# Reading a nanobody interface on a phospholipase D family protein

The target is a phospholipase D family protein from Betaproteobacteria: PDGGAEALVLKAIGAARSSMRVAAYSFTSPPVTRALLAAKRRGVNVAVVVDDKGNRAKSSKQALNLLVNAGIPTRTIDAYAIHHDKYLVIDAEHVETGSFNYSASAASRNSENVIVVWNNPQLASRYLTHWQSRFDQGTPYR

The starting binder is a nanobody (VHH): QVQLVESGGGLVQVGGSLRLSCVVSGSVSDIIIQGWYRQAPGKRREMVADILKNDITVYAGSVKGRFTISRDNAKKTSYLQMNNVKPEDTGVYYCRLWSLNTYWGQGTQVTVSS

The site spans a target helix carrying P121, Q122, L128, T129, Q132 and F135, strand residues R21, N45 and E93, and loop residues P73 and A92. All three of the binder's variable loops, CDR1 to CDR3, reach it. Numbering is sequential along each chain and follows no antibody scheme.

Every structure and binding effect here is computed, not measured. Each design is built from the best so far, the incumbent, and compared with it.

## 1. I32N and Y59D

Binder I32 in CDR1 grazes target S19 and R21, while binder Y59 in CDR2 grazes target Q122. Does the pair I32N and Y59D reduce affinity?

Prediction: Yes, affinity seems to fall sharply.

No reliable bound structure emerges. Both substitutions trade a large side chain for a small polar one, but their effects cannot be separated.

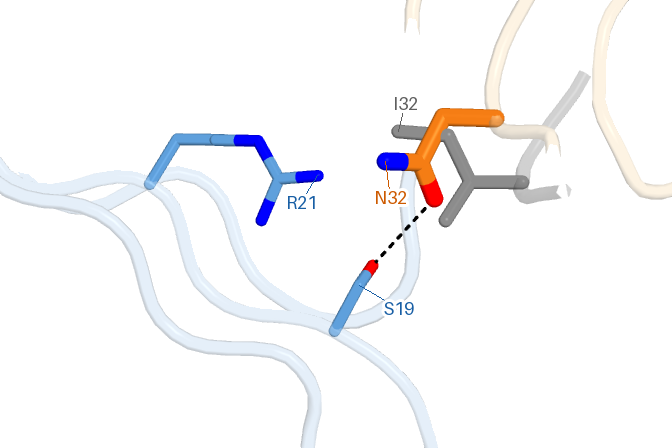
I32N beside target S19 and R21, with the old side chain gray, the new one orange and target residues blue. Here and below, any dashes link polar atoms that lie close in one sampled model; the description keeps to bonds found in a majority of the models.

## 2. I32M

Binder I32, lightly touching target S19 and R21, becomes a flexible methionine. Can you tell how binding shifts, if at all, with I32M?

Prediction: It shifts downward.

The placement of the binder becomes uncertain, and isoleucine's faint contacts do not explain why.

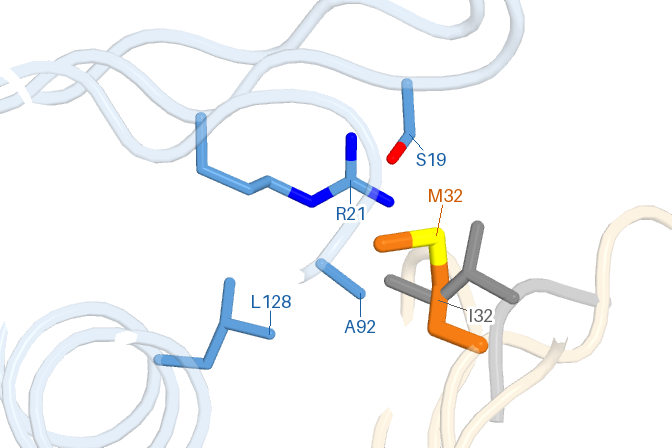
I32M with target S19, R21, A92 and L128.

## 3. L52Y

Binder L52 in CDR2 rests against target A92. Would L52Y disrupt binding?

Prediction: Yes, binding is severely disrupted.

The variant finds no convincing fit. A tyrosine ring may be too bulky for a space that suits leucine.

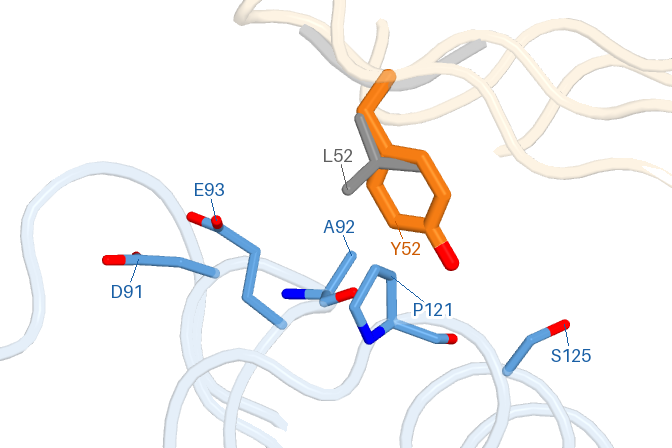
L52Y, laid onto the earlier design's pose, with target D91, A92, E93, P121 and S125.

## 4. V58N

Binder V58 in CDR2 lies against target P121 and Q122. Is binding worse or better with V58N?

Prediction: Much worse.

The complex cannot be modelled with confidence. Asparagine's polar amide is probably a poor partner for the nonpolar proline ring.

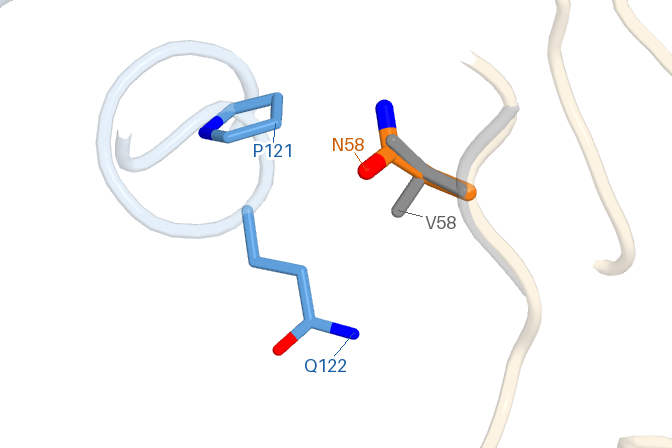
V58N, laid onto the earlier design's pose, with target P121 and Q122.

## 5. I33F and L100I

Binder I33 in CDR1 contacts target A92. Binder L100 in CDR3 nestles against target P73 and F135 and makes a backbone hydrogen bond to Q132. Is I33F with L100I an upgrade over the incumbent?

Prediction: No, it's a large downgrade.

No dependable arrangement appears. Either the added ring or the shifted branch point could spoil the packing.

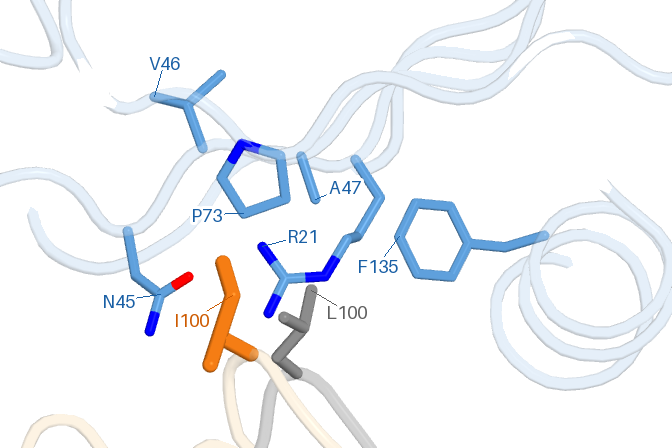
L100I with target residues including R21, P73 and F135.

## 6. D30S

Binder D30 in CDR1 sits against target N45. What does D30S do to affinity?

Prediction: It lowers it.

The binding geometry is left unresolved. Serine may be too short to maintain the contact with N45.

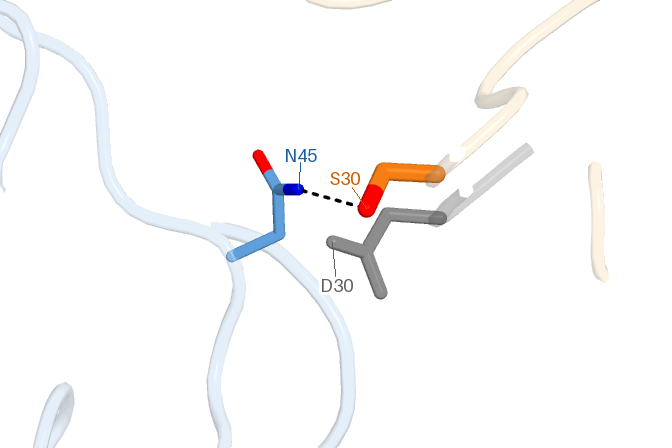
D30S beside target N45.

## 7. I56K

Binder I56 in CDR2 leans on target E93. Does I56K reduce affinity?

Prediction: No, affinity seems to increase.

K56 keeps the packing and adds a salt bridge to E93, while binder L52 gains contact with target P121. Lysine likely suits this spot because its hydrocarbon stem can lie along the glutamate while its positive tip pairs with the negative charge. This design becomes the incumbent.

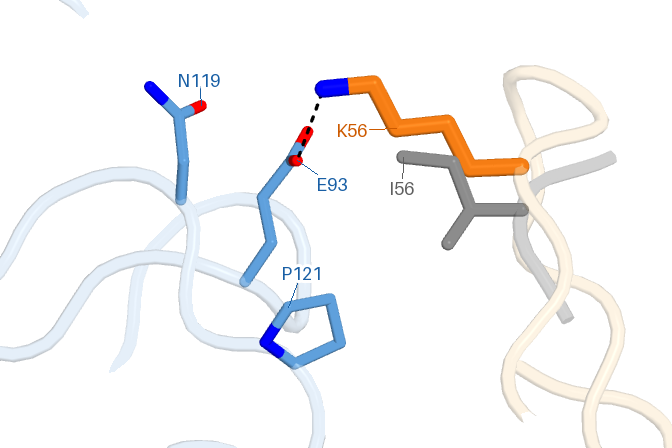
I56K with target E93, N119 and P121.

## 8. D30L and S99N

In the incumbent, binder D30 both touches and hydrogen-bonds to target N45. Binder S99 in CDR3 has a backbone hydrogen bond to target R21. How does binding shift with D30L and S99N?

Prediction: It shifts steeply downward.

There is no trustworthy structure to inspect. Leucine's side chain cannot hydrogen-bond, and asparagine might distort CDR3, so either could be responsible.

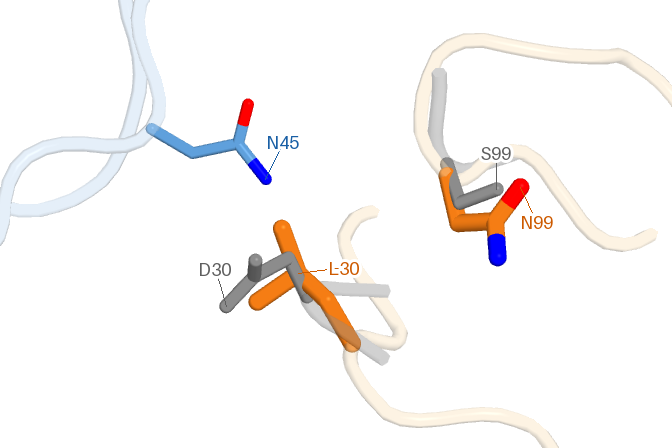
D30L and S99N, laid onto the earlier design's pose, with target N45.

## 9. V58I

Binder V58, against target P121 and Q122, grows by one carbon. Would V58I disrupt binding?

Prediction: Yes, binding is weakened.

I58 touches the same two residues, so the contacts offer no explanation. Taken with V58N, the result suggests that both size and nonpolar character matter here.

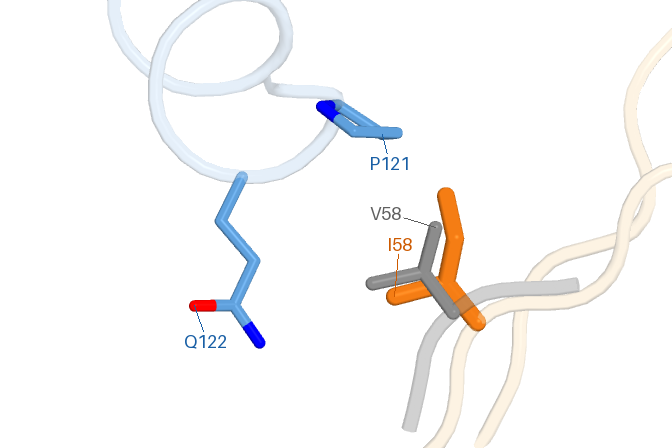
V58I with target P121 and Q122.

## 10. K56N and L100W

Binder K56 holds the salt bridge to target E93. Binder L100 meets target P73 and F135, with a backbone hydrogen bond to Q132. Is binding worse or better with K56N and L100W?

Prediction: Far worse.

The binder has no well-defined position. Asparagine gives up the charge and tryptophan may crowd leucine's space, though neither is tested alone.

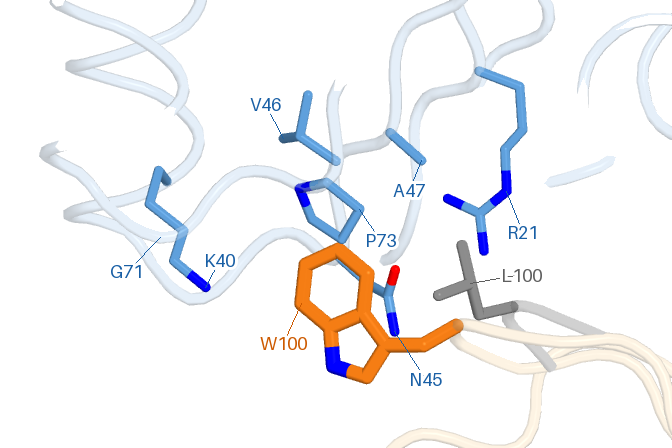
L100W with target residues including R21, N45, A47 and P73.

## 11. L52I

Binder L52 now touches both A92 and P121 of the target. Is L52I an upgrade over the incumbent?

Prediction: No, it's a downgrade.

I52 keeps A92 but exchanges P121 for E93, and binder W98 gains packing against target Q132. Since tyrosine also fares poorly, leucine's particular shape probably matters, perhaps for reaching the proline.

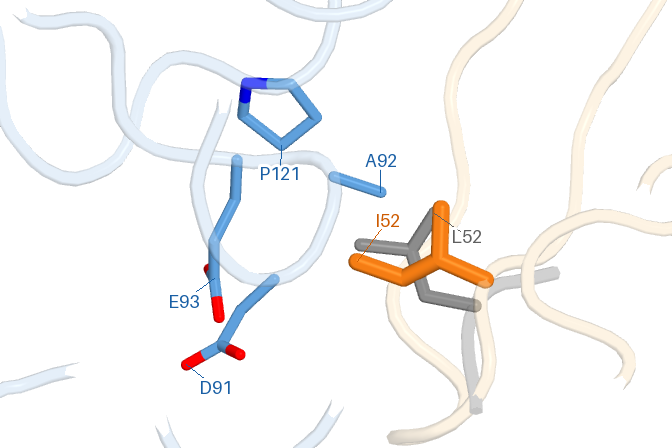
L52I with target D91, A92, E93 and P121.

## 12. Y59W

In the incumbent, binder Y59 makes a backbone hydrogen bond to target Q122. What does Y59W do to affinity?

Prediction: Nothing meaningful; affinity holds steady.

W59 retains that bond. A main-chain contact plausibly depends little on which aromatic ring is attached. The incumbent keeps Y59.

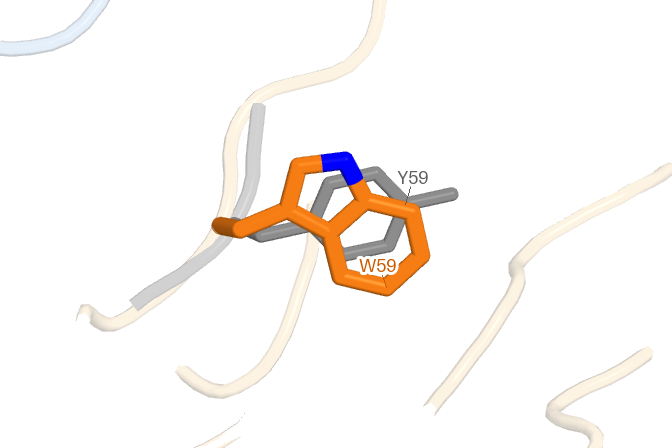
Y59W, with no target residue close enough to be drawn.

## 13. K56R and V58I

Binder K56 packs and pairs with target E93, and binder V58 contacts target P121 and Q122. Does K56R with V58I reduce affinity?

Prediction: Yes, affinity seems to decrease.

R56 keeps the salt bridge, hydrogen-bonds to target N119 and packs against P121 in place of E93. I58 keeps valine's partners, and binder K53 reaches target S18. V58I alone already lowers predicted binding, so arginine need not be the cause, but its new contacts do not rescue the pair.

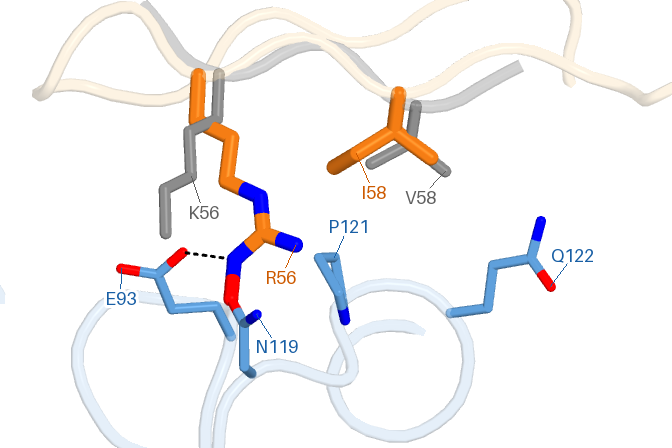
K56R and V58I with target E93, N119, P121 and Q122.

## 14. D30Y and I32M

Binder D30 touches and hydrogen-bonds to target N45, and binder I32 now rests on target S19. Can you tell how binding shifts with D30Y and I32M?

Prediction: It shifts strongly upward.

Y30 lies against target S18, S19 and N45 and hydrogen-bonds to the backbone of S18. M32 keeps S19 and extends to target L128. Tyrosine offers both a broad surface and a hydrogen bond, which neither serine nor leucine combines. Because I32M alone lowers predicted binding in design 2, methionine may depend on Y30 or K56 being present. D30Y is never tested alone, and both substitutions enter the incumbent.

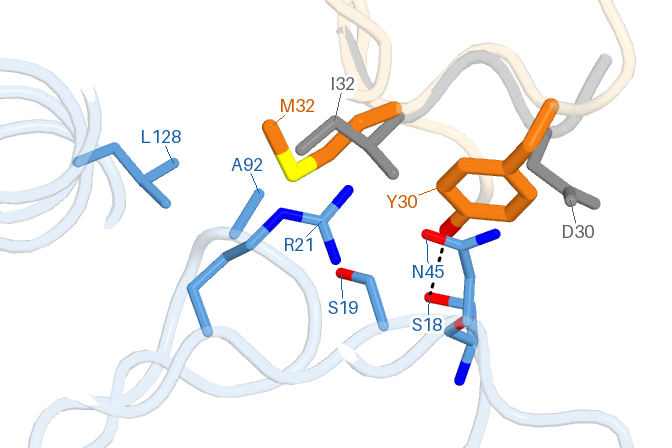
D30Y and I32M with target S18, S19, R21, N45, A92 and L128.

## 15. N54S and N101Y

Binder N54 in CDR2 hydrogen-bonds to target E93, while binder N101 in CDR3 only brushes target Q132. Would N54S with N101Y disrupt binding?

Prediction: No, the pair enhances binding.

S54 loses the hydrogen bond and scarcely reaches E93, but the longer Y101 hydrogen-bonds to target R75. The new bond may outweigh the lost one, since K56 still engages E93, although neither substitution is isolated. Both are carried forward.

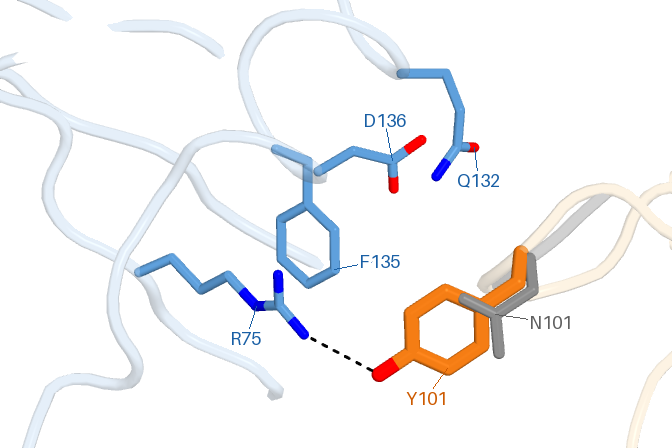
N101Y with target R75, Q132, F135 and D136.

## 16. L52I and W98Q

Binder L52 contacts target A92 and P121. Binder W98 in CDR3 covers target L128 and T129 and hydrogen-bonds to Q132. Is binding worse or better with L52I and W98Q?

Prediction: Worse.

I52 again swaps P121 for E93, while binder K56 picks up target P121 and a hydrogen bond to N119. Q98 preserves the bond to Q132 but loses the packing on the helix. That loss may hurt, yet L52I is unfavorable alone in design 11 and could account for the drop.

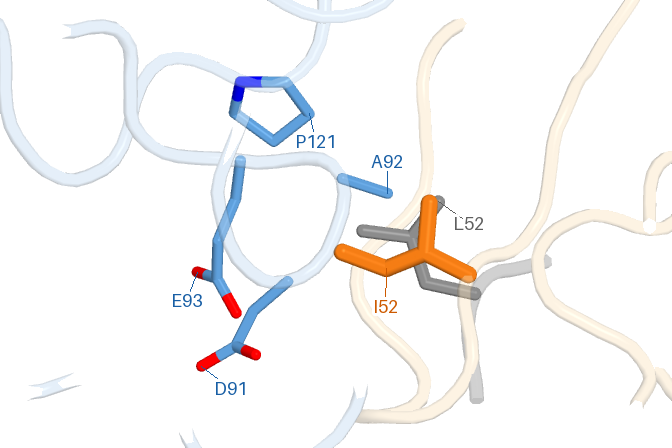
L52I with target D91, A92, E93 and P121.

## The best design

Design 15 is the best overall, carrying D30Y, I32M, N54S, I56K and N101Y. Its interface is modelled confidently, and it is predicted to bind far better than the starting nanobody.

Its sequence is: QVQLVESGGGLVQVGGSLRLSCVVSGSVSYIMIQGWYRQAPGKRREMVADILKSDKTVYAGSVKGRFTISRDNAKKTSYLQMNNVKPEDTGVYYCRLWSLYTYWGQGTQVTVSS

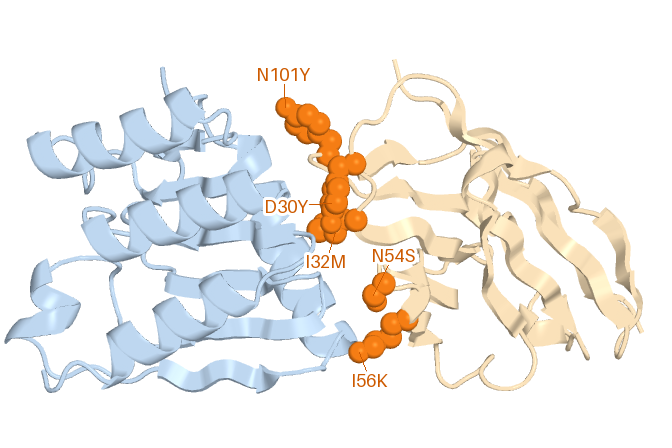
The whole final complex, with the target pale blue, the binder pale orange and side chains that differ from the start as orange spheres.

## What this target wants from a binder

In CDR2, the predictions favor a positive side chain at binder position 56, facing target E93, with lysine the best supported. Beside it they favor precisely shaped nonpolar residues: L52 against target A92 and P121, and V58 against P121 and Q122. Position 59 accepts tyrosine or tryptophan.

In CDR1, they favor Y30 and M32 together, spanning target S18, S19, N45 and L128, with binder I33 retained against A92.

In CDR3, the favored design keeps W98 on target L128, T129 and Q132, S99 backbone-bonded to R21, and L100 against P73 and F135. It adds Y101 to reach target R75, a change made alongside N54S. Evidence for these positions comes only from paired substitutions.

The predictions argue against tyrosine or isoleucine at binder position 52, asparagine or isoleucine at 58, serine at 30, and M32 alone in the starting sequence. Even a conservative substitution can lower predicted binding on this surface.